# Side-chain swaps in a minibinder against a bacterial DUF29 protein

The target, a bacterial DUF29 domain-containing protein: MEEAEEGLEALLQSMSKQERRATQSQLIRLMKHIIKWKSQPERRSVSWAVSIANARYEILETQEYEPSITDDVIRALWERAFKQAQKEAEIEMQKKSAIQSLSWDEVFNEDYTLANNE

The starting design, a 93-residue minibinder: MSRRDRLAERLDRLARRRDDRAFRREIARQMFSLAEQIDQAREERRQGLAEDSEAAIAELTDRLFELAQAYGRLGHRPGRALVRLARSIIRER

Modelled complex:
Amino acid sequence: MEEAEEGLEALLQSMSKQERRATQSQLIRLMKHIIKWKSQPERRSVSWAVSIANARYEILETQEYEPSITDDVIRALWERAFKQAQKEAEIEMQKKSAIQSLSWDEVFNEDYTLANNE
Amino acid sequence: MSRRDRLAERLDRLARRRDDRAFRREIARQMFSLAEQIDQAREERRQGLAEDSEAAIAELTDRLFELAQAYGRLGHRPGRALVRLARSIIRER
């Protein structure tokens, strides 16, 4: 039985690593869409608003499911995730981004809806 | 309680958590998909491309409203923003 318990602990650790990688991916996706939203107001769409909301949902859902992924963990990922998100956004926009940083509030609290355009 | 019994209980808890999560995530997936379908249907209405656009939009928004109510009853904290998104889309005409 000790071997089975050790196998379970290894599985749980592997699952936690997977959730951390998923969080990083969603953070990059979230930041990328926010960069595009702010950089290309004429191209804003419900699809971009849904992408932002979806990425926020996935991060928060993962934090609830795997509590070891705290806000401090997300802050430790921040700079690297932003640089990657900026790179991906610039490729998709085919121009350099003027946005040099994003705040916590811009990423998790600011409202990104088309209602502001009407 | 034996070591075997403790392991069995842990496995049961893991399975239940996984199943509960999968259920919630599927409802969320459907809500995001409906949001995009409503947007598409409203765009088609604006362009005059669909004969029954008002009925299609009404049916899709009814479905989104029902899922938002069901998700809200779960009391799941991450879902609050999702329910707010759903309400915003439903109110948009």

The site is mostly helical and rich in glutamate. It includes the target's N-terminal stretch, from M1 to E19, and a second stretch from V46 to E66, where V50, Y57 and L60 offer nonpolar surface near the acidic E58, E61 and E64. The binder lays its long first helix across both stretches, with further contacts from helix 2, the following loop and the start of helix 3.

All structures and effects on binding described here are computed, not measured. Each round makes one swap in the working design, the best one so far, and is compared with it.

## 1. R25K

R25K, in the binder's first helix, leaves predicted affinity about level. Arginine forms salt bridges with the target's E58 and E61 and rests against E61. Lysine keeps the E58 bridge and the packing but gives up the E61 bridge. Its long, positive side chain seems an adequate substitute beside these acids, but with no gain the working design keeps R25.

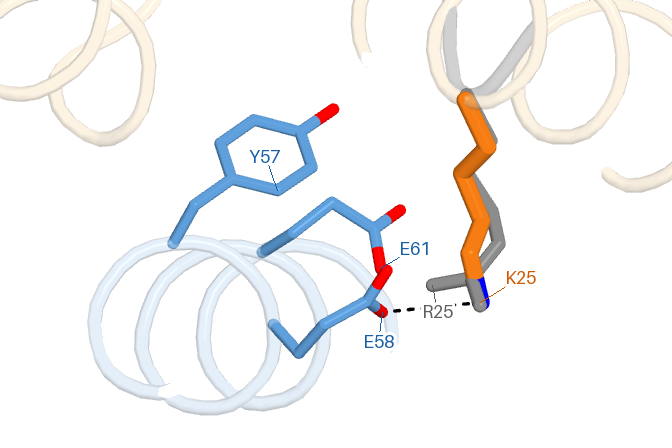
R25K beside target Y57, E58 and E61, with the old side chain in gray, the new one in orange and target residues in blue, as in all the close-ups. In every panel, a dashed line is a polar contact in that particular model; the text counts only contacts that most of the models share.

## 2. L11F

The calculation is indifferent to L11F, also in helix 1. Both leucine and phenylalanine lie against the target's L8, so the ring finds no new partner. Elsewhere, binder L7 meets target A4 and binder R24 pairs with target E61, to no clear benefit. L11 stays.

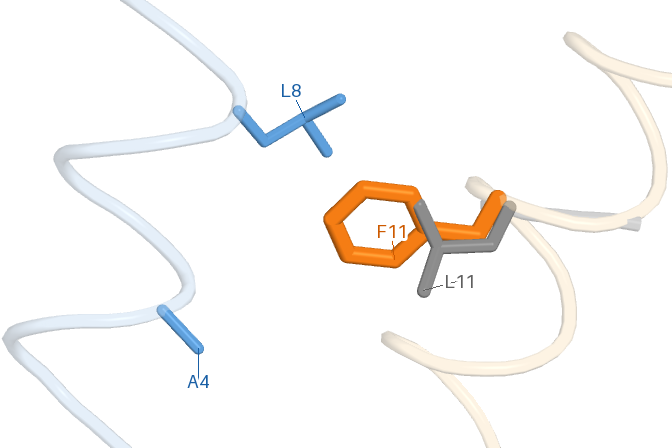
L11F with target A4 and L8.

## 3. R21Y

With R21Y, predicted affinity falls. This helix 1 arginine bridges the target's E19 and E61 and packs against E61 and Y65, whereas tyrosine only grazes E58. Binder R17 also trades its hydrogen bond to the backbone of target Y65 for one to T62. A neutral ring cannot make salt bridges, which probably explains the loss. R21 is retained.

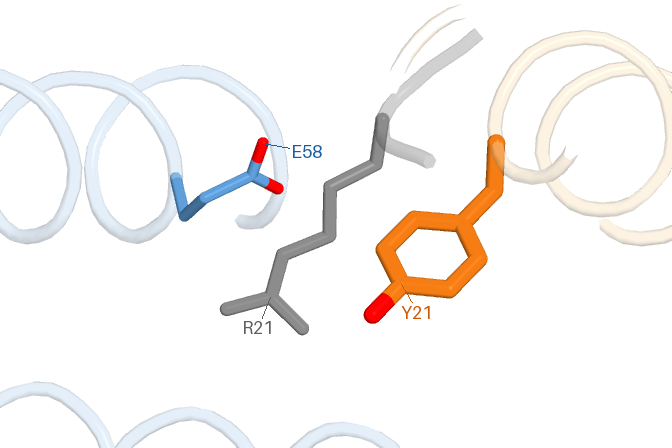
R21Y near target E58, with the old binder overlaid on the new pose.

## 4. F32W

F32W is disfavored by the calculation. Phenylalanine, further along helix 1, sits on a patch formed by the target's V50, A53, N54 and Y57. Tryptophan makes only glancing contact with S47, V50 and S51, and the binder also loses L11's packing on target L8 and R17's backbone hydrogen bond. The larger ring may not fit the patch without disturbing the rest of the helix. The swap is dropped.

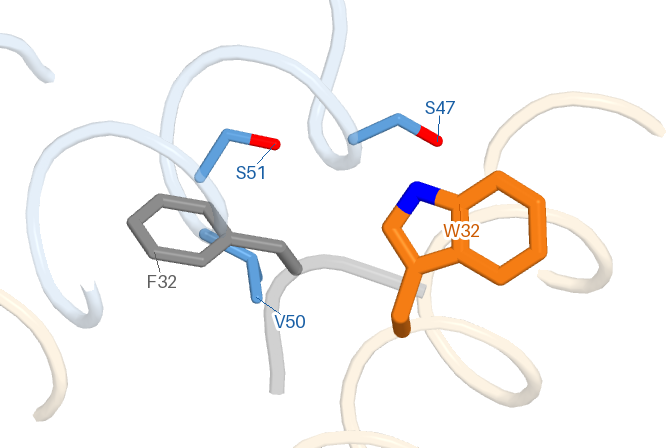
F32W with target S47, V50 and S51, the old binder superimposed on the new pose.

## 5. A35I

Predicted affinity rises with A35I, one helical turn past F32. Alanine and isoleucine both just brush the target's V46 and V50, but the pose shifts, and binder Y71 stops packing on target Y57. A larger hydrophobic side chain is a reasonable neighbor for valines, though the contacts do not themselves explain the gain. I35 joins the working design.

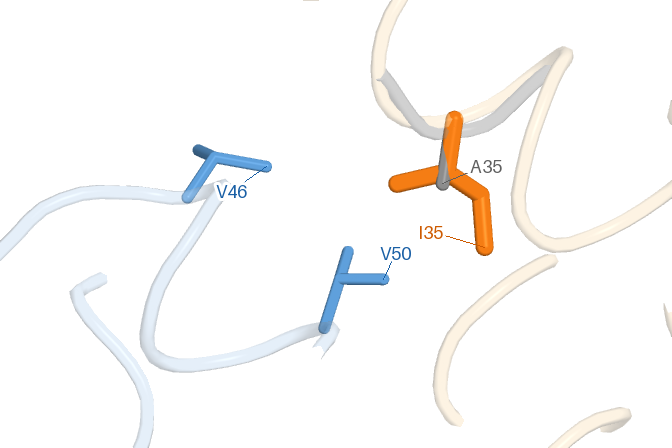
A35I with target V46 and V50.

## 6. H76S

H76S, in the loop between binder helices 2 and 3, lowers predicted affinity. In the current pose histidine lightly touches the target's Y57, E61 and E64, and the shorter serine skims only E64. Among other rearrangements, binder R21 loses its salt bridge to target E61 while R24 gains one, and binder E36 leaves target V50. With such faint direct contacts, the cause is uncertain. H76 remains.

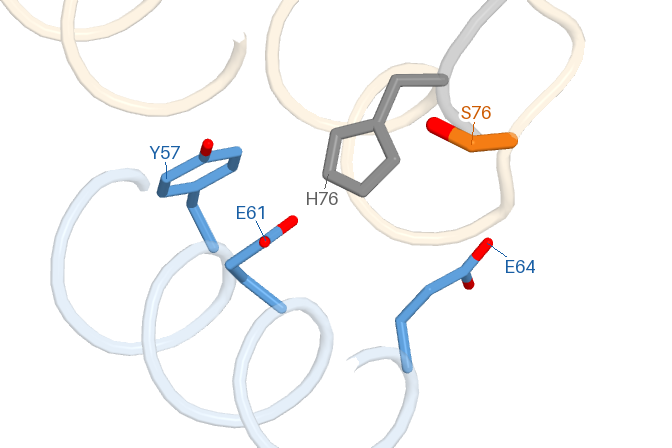
H76S with target Y57, E61 and E64.

## 7. A81P

A81P, early in helix 3, makes little difference to predicted affinity. Alanine has no consistent contact with the target, and proline barely reaches A53 and L60. Further along the helix, binder L85 and I89 settle against target V50 and V46. Proline is often tolerated near the start of a helix, but here it earns no place in the working design.

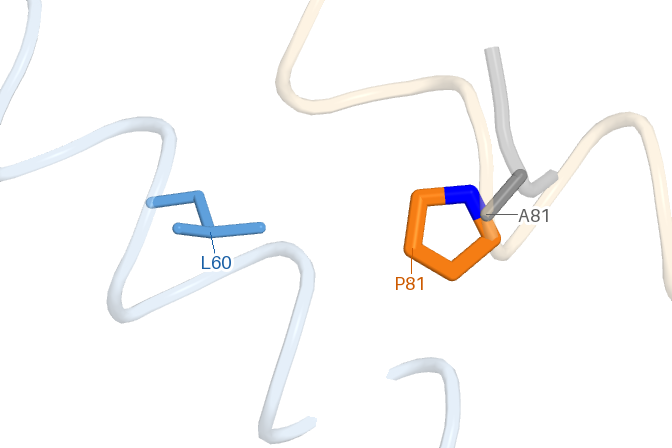
A81P near target L60.

## 8. R93M

The calculation has no preference regarding R93M, at the binder's C-terminus. Neither arginine nor methionine holds a lasting contact with the target, so exchanging a charge for a nonpolar group changes nothing evident at the interface. The working design is unchanged.

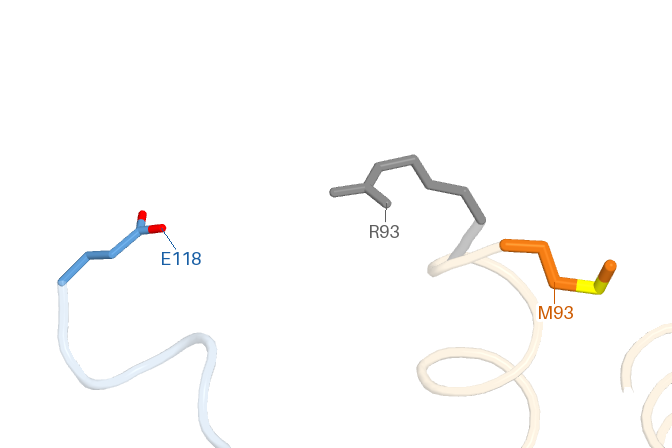
R93M with target E118.

## 9. P78K

Predicted affinity falls sharply with P78K. Proline, at the start of helix 3, nestles among the target's Y57, L60, E61 and E64. Lysine keeps only L60 and forms no salt bridge, despite the acids around it. New contacts from binder R21, R24 and L85 do not make up the difference. The spot appears to suit a compact, rigid ring much better than a long charged chain, and P78 stays.

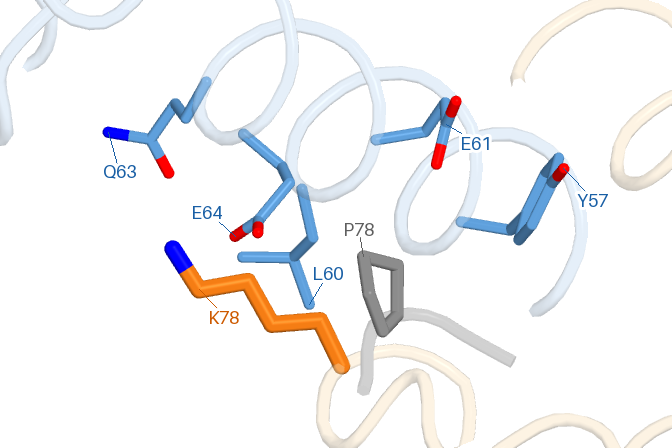
P78K with target Y57, L60, E61, Q63 and E64.

## 10. R3K

R3K, at the start of helix 1, is neither favored nor disfavored by the calculation. Arginine packs on the target's M1 and E5 and forms a salt bridge with E5, while lysine hardly touches E5. These contacts at the edge of the site seem to contribute little. The swap is not adopted.

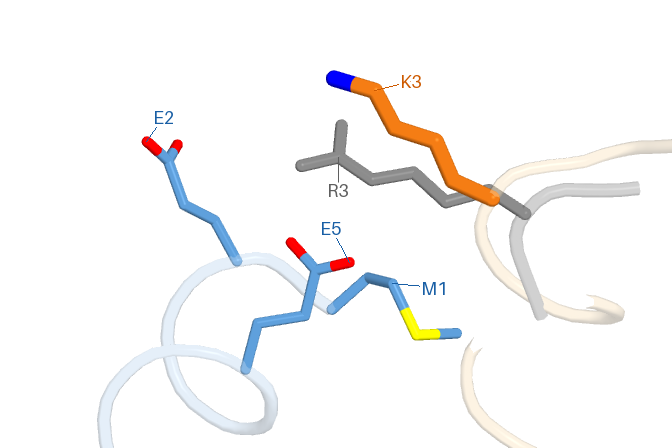
R3K with target M1, E2 and E5.

## 11. F32M

Predicted affinity holds roughly steady with F32M. Methionine keeps phenylalanine's contacts with the target's V50 and N54 but lets go of A53 and Y57, and binder Y71 loses its hydrogen bond to Y57. In helix 3, binder L85 meets target A49, and binder R84 pairs with target D111 while nearing the like charge of target R56. Flexible methionine may adapt to the patch where tryptophan does not, or the new contacts may offset the losses. F32 is kept.

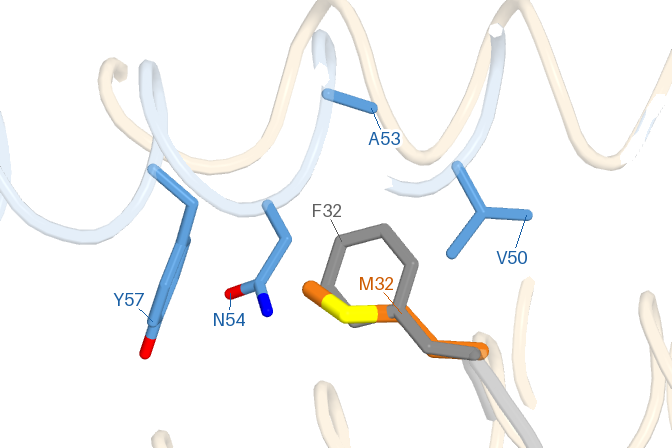
F32M with target V50, A53, N54 and Y57.

## 12. D20R

D20R, in helix 1, is favored by the calculation. Neither aspartate nor arginine makes steady contact with the target, although the neighboring binder R21 gains a hydrogen bond to target T62. Turning a negative charge positive may help at a distance against so acidic a surface, or it may help position R21. Both explanations are inferences. The working design now carries R20 as well as I35.

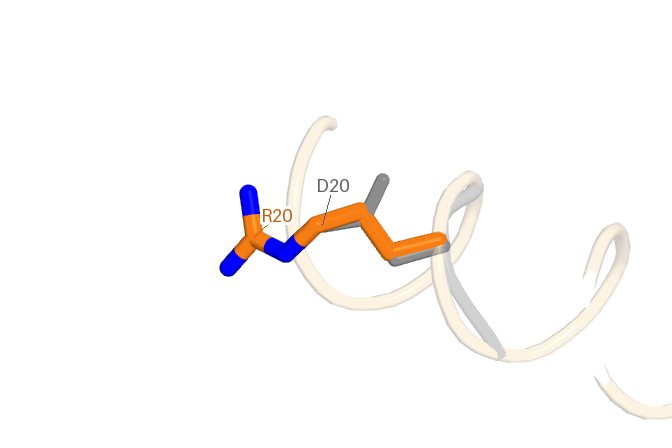
D20R, with no target residue close enough to be drawn.

## 13. P78A

The calculation disfavors P78A. Alanine preserves proline's packing on the target's Y57, L60 and E61 but loses E64, and binder Y71 no longer hydrogen-bonds to Y57. A new salt bridge from binder R84 to target D111 does not rescue it. The predicted loss is milder than with lysine, which suggests that a small side chain fits here but that proline's ring fills the space or sets the backbone better. Proline remains in place.

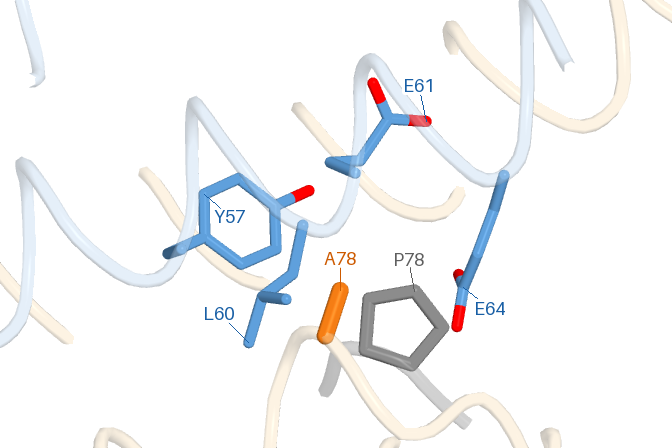
P78A with target Y57, L60, E61 and E64.

## 14. H76S

Made again, now with R20 present, H76S leaves predicted affinity about where it is. Histidine here hydrogen-bonds to the target's E64, and serine simply rests against it. Binder L82 and L85 gain packing on target Y57 and A53, while binder F32 and E36 slip off V50. The same swap is disfavored in round 6, so its effect seems to depend on the surrounding sequence and pose. The working design keeps H76.

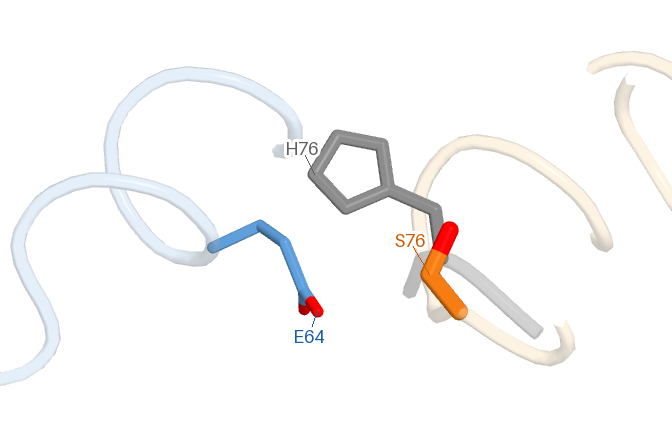
H76S beside target E64, with the old binder overlaid on the new pose.

## 15. R3K

Repeating R3K on the current working design brings no real change in predicted affinity. Arginine now bridges both E2 and E5 of the target and packs on M1 and E5, whereas lysine merely grazes M1. As in round 10, salt bridges at this probably exposed and mobile end appear dispensable. R3 stays.

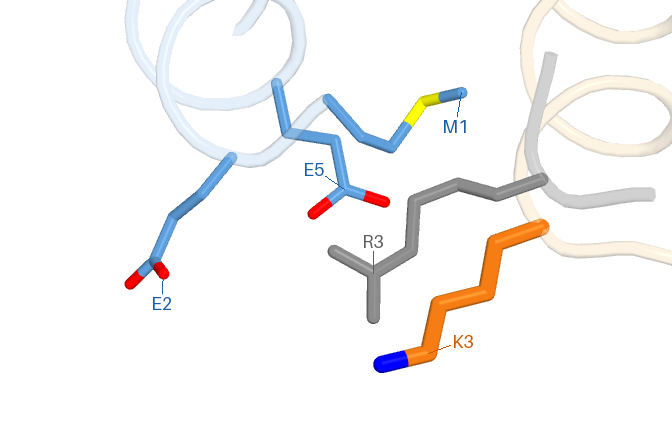
R3K beside target M1, E2 and E5.

## 16. R25Q

Under R25Q, predicted affinity falls. Arginine's salt bridges to the target's E58 and E61 disappear, and glutamine only brushes Y57, E58 and E61. Since lysine is tolerated in round 1 and neutral glutamine is not, positive charge is probably what this position supplies. The swap is set aside.

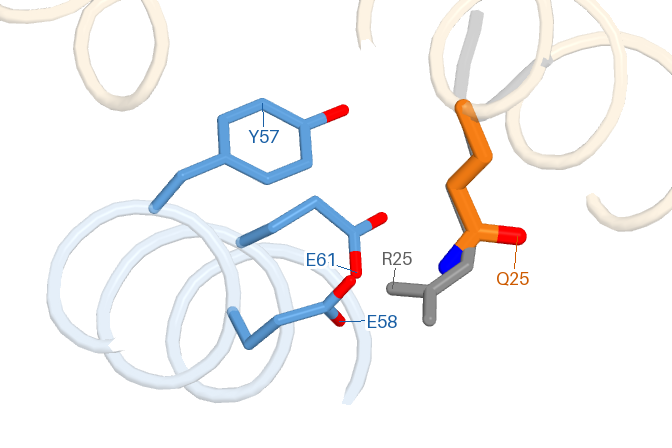
R25Q with target Y57, E58 and E61.

## 17. F32L

F32L is disfavored by the calculation. Of the target's V50, A53, N54 and Y57, all covered by phenylalanine, leucine keeps only N54. Binder L85 and I89 pick up nonpolar contacts, but R3 loses its bridge to target E5 and R21 its hydrogen bond to target T62. Taken with tryptophan and methionine, this suggests that shape and reach matter more than hydrophobicity alone. F32 is retained.

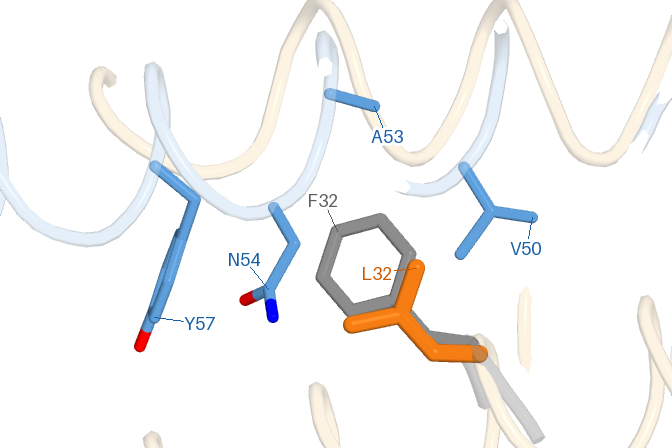
F32L with target V50, A53, N54 and Y57.

## What the predictions favor

The best design overall carries A35I and D20R: MSRRDRLAERLDRLARRRDRRAFRREIARQMFSLIEQIDQAREERRQGLAEDSEAAIAELTDRLFELAQAYGRLGHRPGRALVRLARSIIRER

Its predicted affinity exceeds that of the starting design, and its interface is modelled with confidence.

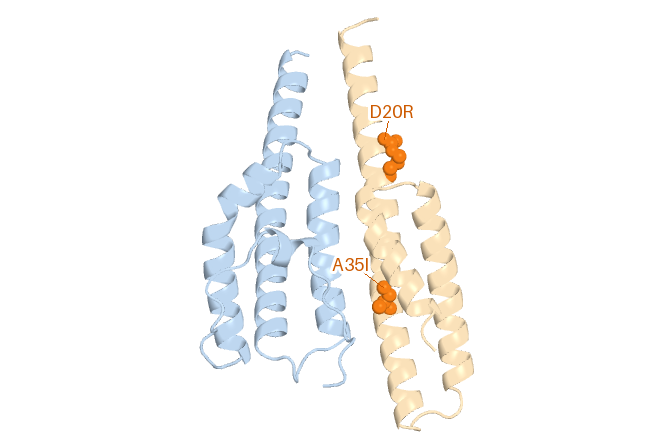
The final complex, with the target in pale blue, the binder in pale orange and the side chains that differ from the start as orange spheres.

Against this target, the predictions favor positive side chains facing the acidic patch. Binder R21 engages target E19 and E61, and position 25 takes arginine or lysine opposite E58 and E61. Arginine is also preferred to aspartate at position 20, even without direct contact.

They also favor closely fitted nonpolar groups around the target's Y57. Binder position 32 takes phenylalanine or methionine against V50 and N54, and position 78 does best with proline among Y57, L60, E61 and E64. Isoleucine is preferred to alanine at position 35, near target V46 and V50, though the reason is unclear.

Binder positions 3, 11, 81 and 93 tolerate the swaps tried, while histidine is the safer choice at 76. The changes to avoid are neutral replacements such as tyrosine at 21 or glutamine at 25, tryptophan or leucine at 32, and the loss of proline at 78, above all to lysine.